# Changing a nanobody against an HK97 gp10 family phage protein

The target is a phage protein of the HK97 gp10 family, from Pseudomonadota.

Target sequence: MARLNPRIVAKLKNIPAVAVEAAQKAMEEGAAEIVAAMKAAAPHDQGDLRDSIGWTWGEVPAGTFMIDEIRSGKNKGDQYATLRIKIYAGNADAFYARFHEFGTSTGVPAQPFFFPVWKARKAEFRKRIRKEVRAAIKEAWRNG

Starting nanobody, numbered sequentially rather than by an antibody scheme: EVQLVESGGGLVQAGGSLRLSCVASGISLSYRLLAWYRQPPGNERDWVATIPGDKTYYADSVKGRFTVSRDNAKNTLYLQMNSLEPEDTATYYCWDFTHDIWGQGTLVTVSS

The predicted pose of the binder on its target:
């Protein structure tokens, strides 16, 4: 090809940035919604554990653990697959003392209240990220 | 698929040391809540140590003698066991809290 239309060239240069921006926004919004739902599921007497729930792009806070991590794309080949958001909890020593109970003849410690919320919502969260990125790319192409 | 594989067990005299390894595949161990348990012959599994994020917690019976750690570059969880006693004889298991996945275990026998 000897030359591309300057308008087409501008659209092509803009798409990676638009995709990353849409992924970041969808991931932050989705993570905030899931964290809120996890907190809402907390029993009255587990306020310290409830308050320890959050999300981050960086390292999880001291004393917490990562519940799970979600990427912006399905594989490393995607232009926008480098974003990773973490959901975390567990900033209370009393929570970790419950691990002493695991392995007794009575079975595994009860799953914390936030795990059913995460398991129920993680698939839709991933789908929403993909949907919002595709929509933003389509809109950028149309408006460029 | 997520897998955990323990190694490093064996026969050791009382007072000796061993380092157990738990190598993960299919999952990154970074920031995850991990634990070591042990099952003495004919007994239930007992909690040994837990490592959420950056903190470590130990059963009273192993405090000061055992150290749990993680090497994110090698995707490996470690248990350094010092001053071993015959009562430490057990099959040692690593466990990933989030996926509820256990390794197959590694046998440690401490002779008097």
């Amino acid at each position: 090809m000897a030359r591309l239309n300057p308008r087409i060239v501008a659209k092509l240069k803009n798409i990676p940035a638009v995709a990353v921006e849409a992924a970041q926004k969808a991931m932050e919004e989705g993570a905030a919604e899931i964290v809120a739902a996890m907190k809402a599921a907390a029993p009255h007497d587990q306020g310290d554990l409830r308050d320890s729930i959050g999300w981050t792009w960086g390292e999880v806070p001291a004393g917490t653990f990562m519940i799970d991590e979600i990427r912006s794309g399905k594989n490393k080949g995607d232009q926008y697959a480098t974003l990773r958001i973490k959901i975390y909890a567990g900033n209370a020593d009393a929570f970790y003392a419950r691990f002493h109970e695991f392995g007794t003849s009575t079975g595994v410690p009860a799953q914390p209240f936030f795990f059913p919320v995460w398991k129920a919502r993680k698939a839709e969260f991933r789908k929403r990220i993909r949907k919002e990125v595709r929509a933003a790319i389509k809109e950028a192409w149309r408006n460029g | 698929e997520v897998q955990l594989v323990e190694s490093g067990g064996g026969l050791v005299q009382a007072g000796g040391s061993l380092r157990l390894s738990c190598v993960a595949s299919g999952i990154s161990l970074s920031y995850r809540l991990l634990a070591w348990y042990r099952q003495p012959p004919g007994n239930e599994r007992d909690w040994v140590a837990t490592i959420p994020g950056d903190k470590t917690y130990y059963a009273d019976s192993v405090k000061g003698r055992f150290t749990v750690s993680r090497d994110n570059a090698k995707n490996t969880l470690y248990l350094q066991m010092n001053s071993l006693e015959p009562e430490d004889t057990a099959t040692y298991y690593c466990w990933d809290f989030t996926h509820d996945i256990w390794g197959q275990g590694t046998l440690v026998t401490v002779s008097s």

Every structure and effect on binding here comes from computation, not from an experiment.

## Candidate 1: Y57D and F97M

In the screen, Y57D with F97M is predicted to weaken binding greatly. In the starting binder, CDR2's Tyr57 hydrogen-bonds to target Asp93 and rests against Tyr96, while CDR3's Phe97 sits among the target's Phe65, Phe99, Pro112 and Phe115. With both rings gone, the binder cannot be placed reliably, and either loss could be responsible. The starting design remains the current lead.

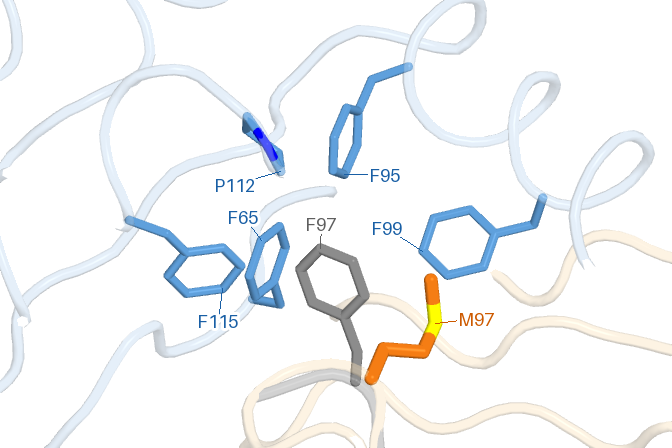
F97M overlaid on the earlier pose near target Phe65, Phe99 and Phe115, with the old side chain gray, the new one orange and target residues blue. Only one of the repeated predictions is pictured each time, with dashes for its possible hydrogen bonds; the text goes by what most predictions agree on, which may be fewer bonds.

## Candidate 2: R32L

Under R32L, predicted affinity drops sharply. Arg32, in CDR1, lies against target Met66 and forms a salt bridge with Asp68. Leucine could offer hydrophobic contact but no charge, and the variant finds no convincing placement, which suggests that the salt bridge matters.

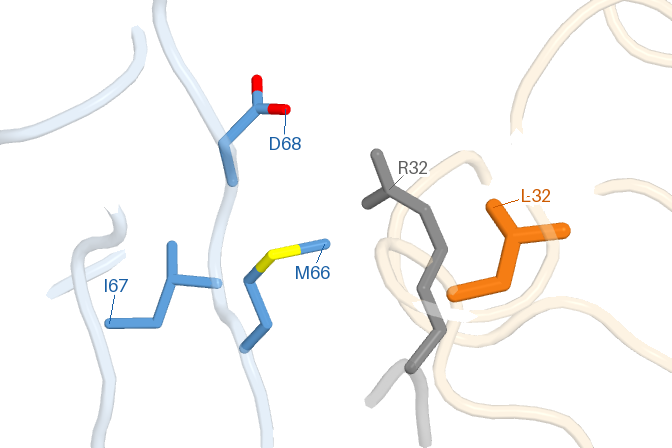
R32L overlaid on the earlier pose beside target Met66, Ile67 and Asp68.

## Candidate 3: R32K, P52A and T98S

Evaluated together, R32K, P52A and T98S neither help nor hurt modelled binding appreciably. Lys32 keeps both of arginine's contacts, supporting a role for positive charge. Ala52 touches target Phe65, where proline touched Tyr96. Ser98 hydrogen-bonds to the backbone of target Ile67, which threonine only grazed. None of these changes is kept here.

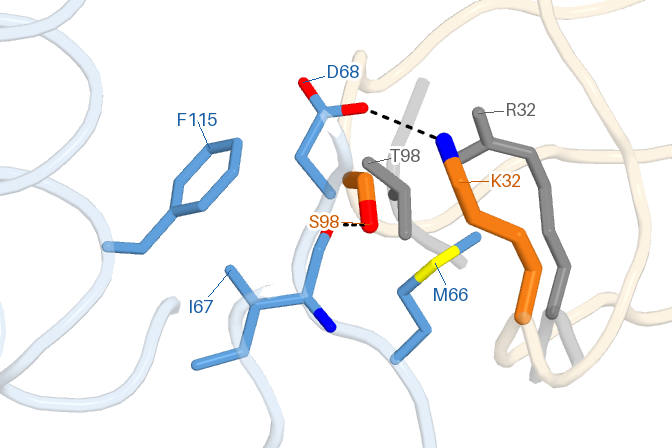
R32K and T98S near target Met66, Ile67, Asp68 and Phe115.

## Candidate 4: L33G and F97L

The computed binding outlook for L33G with F97L is strongly negative. The binder's Leu33, in CDR1, and Phe97 both contact target Phe65 and Phe99. Shrinking both probably leaves those rings poorly covered, although there is no dependable complex to inspect.

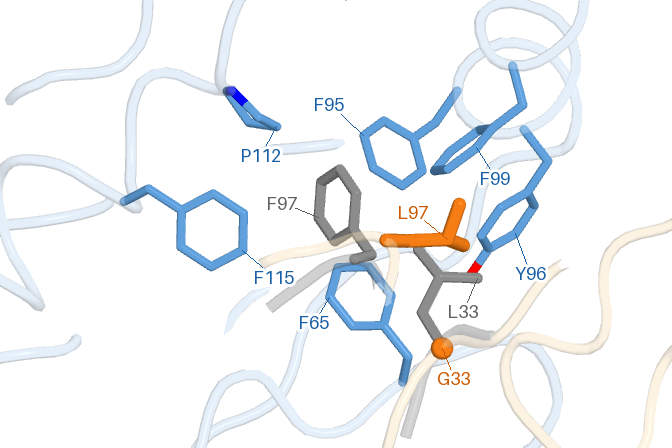
F97L and L33G overlaid on the earlier pose near target Phe65, Phe99 and Phe115.

## Candidate 5: S30K, R32Y and P52G

With S30K, R32Y and P52G in place, the target is predicted to be engaged far worse than by the current lead. Binder Ser30 only brushes target Met66, but the other changes remove the charge facing Asp68 and the proline ring against Tyr96. The pose is uncertain; given R32L, the missing charge is a reasonable suspect.

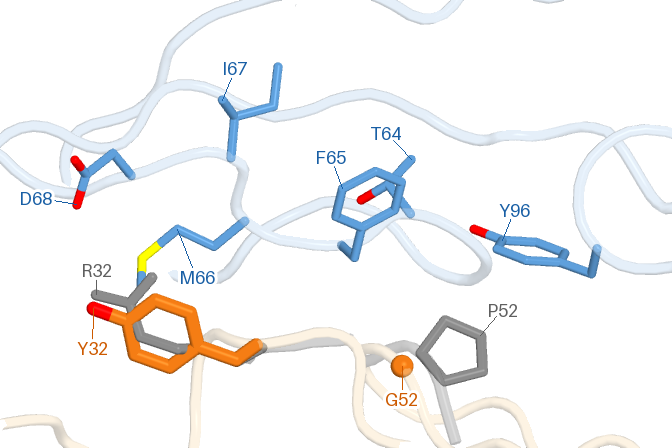
R32Y and P52G overlaid on the earlier pose near target Met66, Asp68 and Tyr96.

## Candidate 6: Y57F, F97Y and T98S

In the Y57F, F97Y and T98S variant, the binder's predicted hold is stronger. Phe57 gives up the hydrogen bond to target Asp93 but stays against Tyr96. Tyr97 retains target Phe65, Pro112 and Phe115, losing Phe99. Ser98 hydrogen-bonds to the target backbone at Met66 and Ile67.

The binder's framework also gains contacts: Tyr37 bonds to the backbone of target Gly107, and Trp102 meets target Val108. Adding backbone bonds while keeping both rings may explain the gain, but no change is isolated. This becomes the current lead.

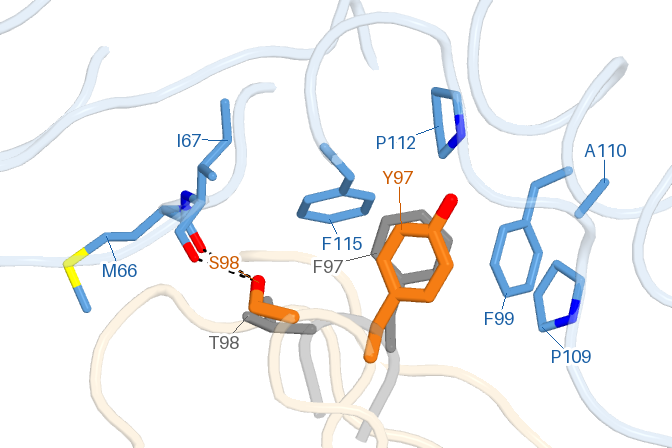
F97Y and T98S near target Met66, Ile67, Pro112 and Phe115.

## Candidate 7: R32Y and Y97F

The screen predicts much weaker binding for R32Y with Y97F, and no clear docking arrangement emerges. Phenylalanine at binder position 97 fitted the same hydrophobic patch in the starting design, so losing Arg32's salt bridge to target Asp68 is the likelier cause.

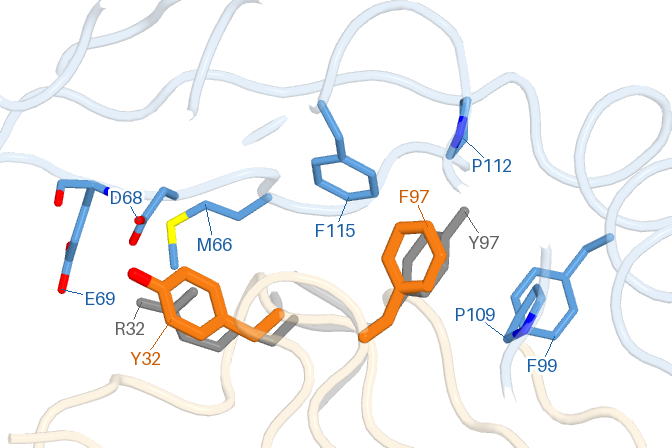
Y97F and R32Y overlaid on the earlier pose near target Asp68, Pro112 and Phe115.

## Candidate 8: K55N and S98G

Under K55N and S98G, computed affinity falls steeply. In the current lead, CDR2's Lys55 touches target Ala92 and forms a salt bridge with Asp93. Asparagine lacks that charge, and glycine lacks the Ser98 hydroxyl that can bond to the target backbone. Either loss could explain why the binder has no settled position.

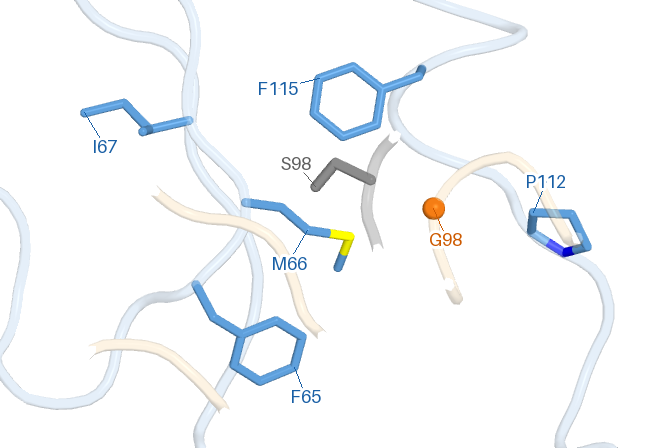
S98G beside target Met66, Ile67 and Phe115.

## Candidate 9: D54R, S98R and D100S

Taken together, D54R, S98R and D100S badly hurt predicted binding and leave the pose unresolved. Binder Asp54 only skims target Ala62 and Gly63, and Asp100 has no consistent partner. Arg98 may be too large for serine's place against the target backbone, though the big shift toward positive charge could also matter.

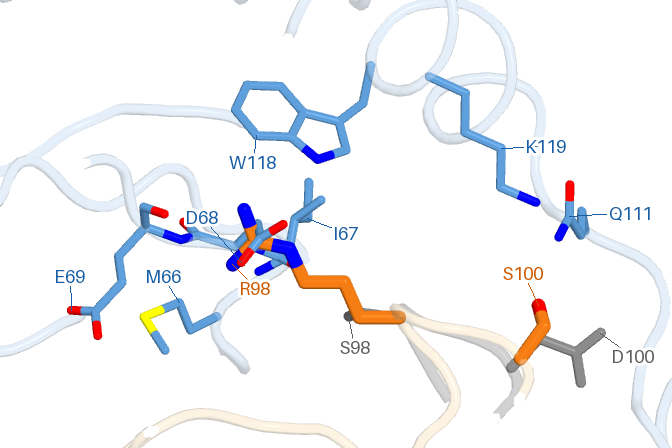
S98R and D100S overlaid on the earlier pose near target Met66, Ile67 and Gln111.

## Candidate 10: S98Y

For S98Y, the predicted binding outlook is negative. Tyr98 lies against target Met66 and Phe115 but loses serine's hydrogen bonds to the Met66 and Ile67 backbone. Other contacts shift both ways: binder Arg32 picks up a bond to the target's Ile67 backbone, while binder Leu33 loses target Phe99. Extra bulk seems a poor trade for a small hydrogen-bonding group, and Ser98 stays.

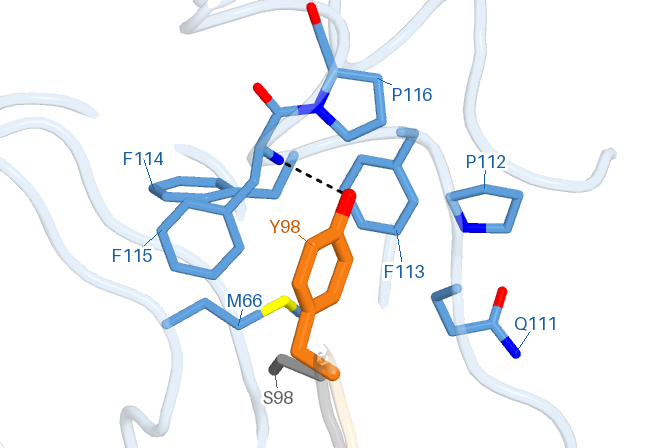
S98Y near target Met66 and Phe115, with the old binder overlaid on the new pose.

## Candidate 11: G53N and D100R

With G53N and D100R in place, modelled engagement is far poorer than for the current lead. CDR2's Gly53 hardly reaches target Thr64 and Phe65, and CDR3's Asp100 makes no lasting contact. The variant yields no trustworthy complex, and the contacts do not explain the drop.

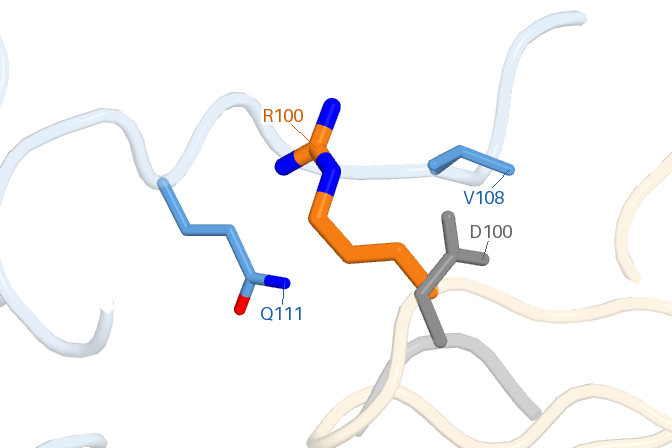
D100R near target Val108 and Gln111.

## Candidate 12: P52A

In the P52A variant, the binder's computed hold is stronger. This CDR2 position again trades target Tyr96 for Phe65. Binder Tyr31 gains target Met66, while binder Thr50 and Tyr97 lose target Phe99 and Phe65, respectively.

Alanine may let the loop settle more comfortably. The benefit could depend on context, since P52A is also part of the neutral candidate 3. It now joins the current lead.

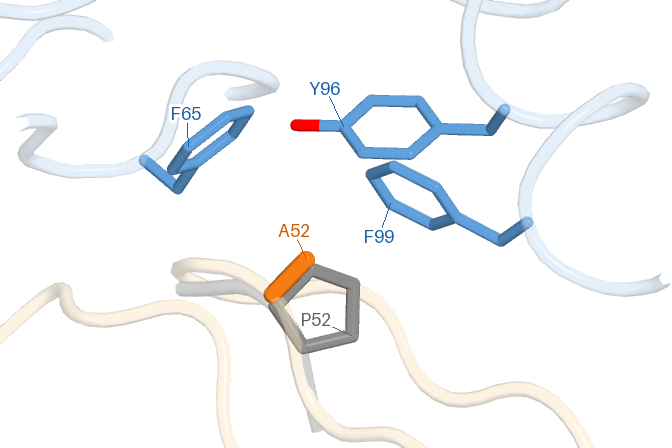
P52A among target Phe65, Tyr96 and Phe99.

## Candidate 13: S30A, T50Y and Y97S

S30A, T50Y and Y97S together are predicted to weaken binding severely, with no credible placement. Binder Ser30 and Thr50 have little contact, whereas Tyr97 lies against target Pro109, Pro112 and Phe115 and bonds to the Ala110 backbone. Losing that ring is a plausible cause, though Tyr50 might also crowd the interface.

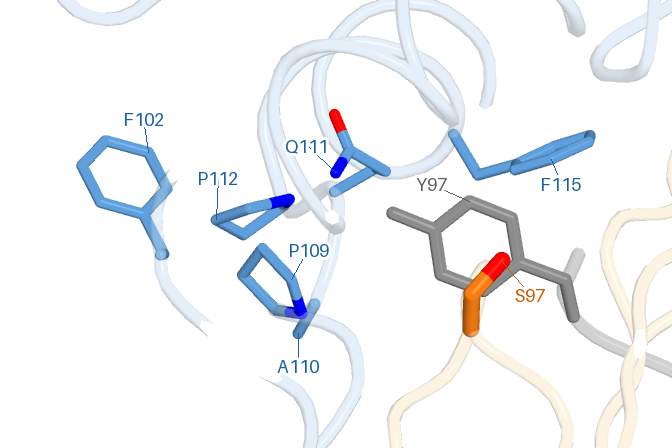
Y97S near target Pro109, Ala110, Pro112 and Phe115.

## Candidate 14: S28T and G53N

Under S28T and G53N, predicted affinity rises. Both positions previously made only glancing contact. Thr28, in CDR1, now hydrogen-bonds to target Glu69. Asn53 bonds to the target backbone at Val60, Pro61 and Thr64 and nestles against Thr64 and Phe65, while binder Ala52 loses its contact with that phenylalanine.

An amide both donates and accepts hydrogen bonds, which should suit this loop, though neither change is tested alone. The result also casts suspicion on D100R in candidate 11, albeit in a different background. Both S28T and G53N enter the current lead.

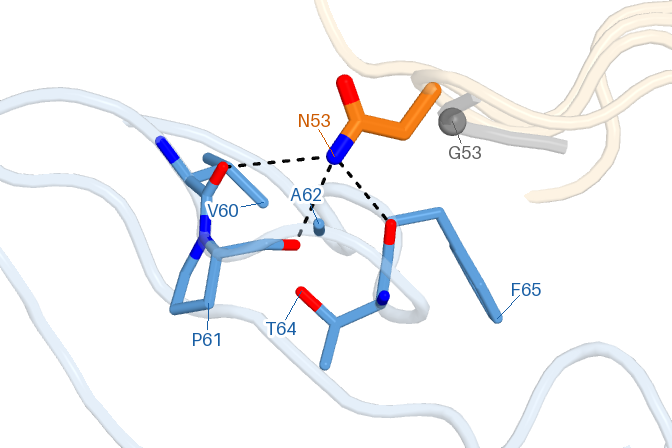
G53N beside target Val60, Pro61, Thr64 and Phe65.

## Candidate 15: D54S, Y97N and S98N

When evaluated, D54S, Y97N and S98N greatly hurt computed binding. Ser54 loses aspartate's contacts with target Ala62 and the Gly63 backbone. Asn97 keeps target Phe115 but lets go of Phe65, Phe95 and Gln111. Asn98 does not reproduce serine's bond to the target's Ile67 backbone. All three sites lose contact, so the cost may be shared.

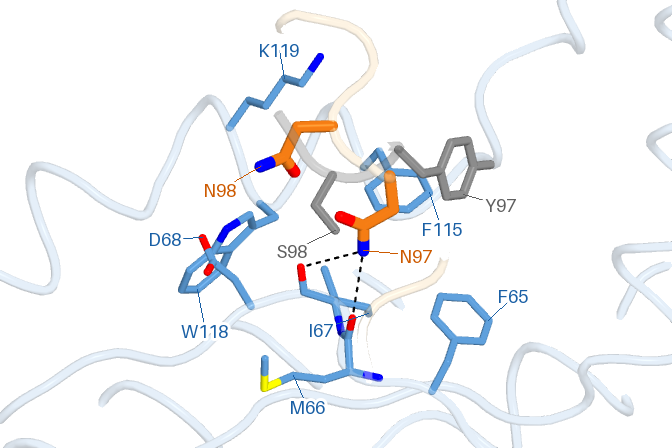
Y97N and S98N near target Phe65, Ile67 and Phe115.

## Candidate 16: S30L, R32M and S98V

The modelled outlook for S30L, R32M and S98V is very unfavorable, and the binding geometry is undetermined. Binder Ser30 is peripheral, but Met32 cannot form the salt bridge to target Asp68, and Val98 has no hydroxyl for the target's Ile67 backbone. These lost polar contacts probably contribute.

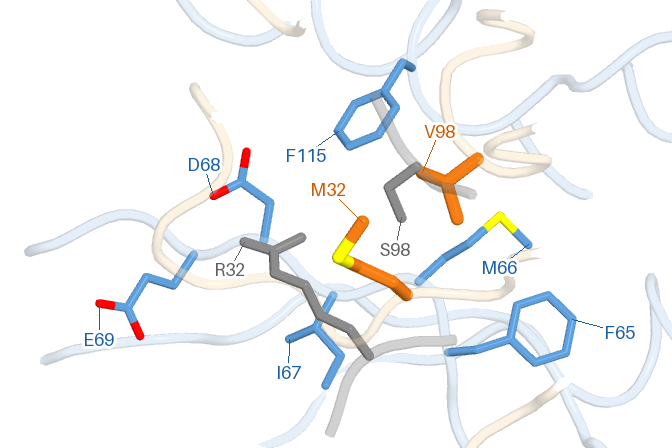
S98V and R32M near target Met66, Ile67, Asp68 and Phe115.

## The final design and what this target wants

The best design is candidate 14, carrying S28T, P52A, G53N, Y57F, F97Y and T98S. It is predicted to bind far better than the start, with moderate confidence in the modelled interface.

Final sequence: EVQLVESGGGLVQAGGSLRLSCVASGITLSYRLLAWYRQPPGNERDWVATIANDKTFYADSVKGRFTVSRDNAKNTLYLQMNSLEPEDTATYYCWDYSHDIWGQGTLVTVSS

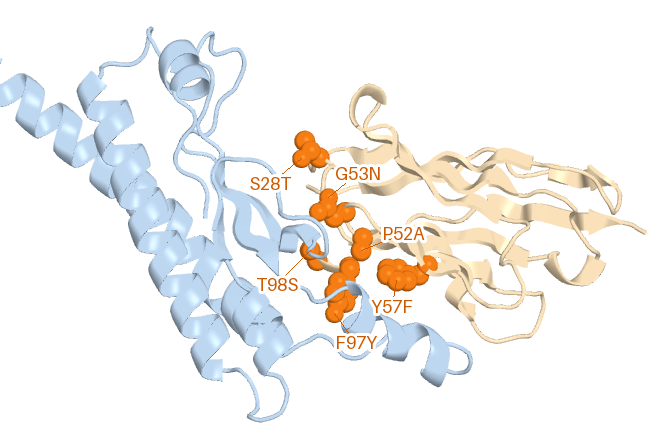
The final complex, with the target pale blue, the binder pale orange and side chains that differ from the start as orange spheres.

Along the target strand from Met66 to Glu69, the predictions favor polar partners: arginine or lysine at binder position 32 for Asp68, and a small serine at 98 for the Ile67 backbone. Binder Tyr31 adds backbone pairing with target Met66, and Thr28 reaches target Glu69.

Over the target's aromatic surface, including Phe65, Phe95, Tyr96, Phe99 and Phe115, they favor rings at binder positions 57 and 97, supported by Leu33 and framework Trp47. Near the target loop from Val60 to Thr64, they favor the binder's Ala52, Asn53 and Asp54, with Lys55 pairing with target Asp93. Only P52A shows a gain on its own; the other gains belong to combinations.

The predictions argue most directly against removing the charge at binder position 32 or placing a bulky residue at 98. Less certainly, because these changes come in groups, they disfavor losing the rings at 57 or 97, stripping Leu33, neutralizing Lys55 or replacing Asp100.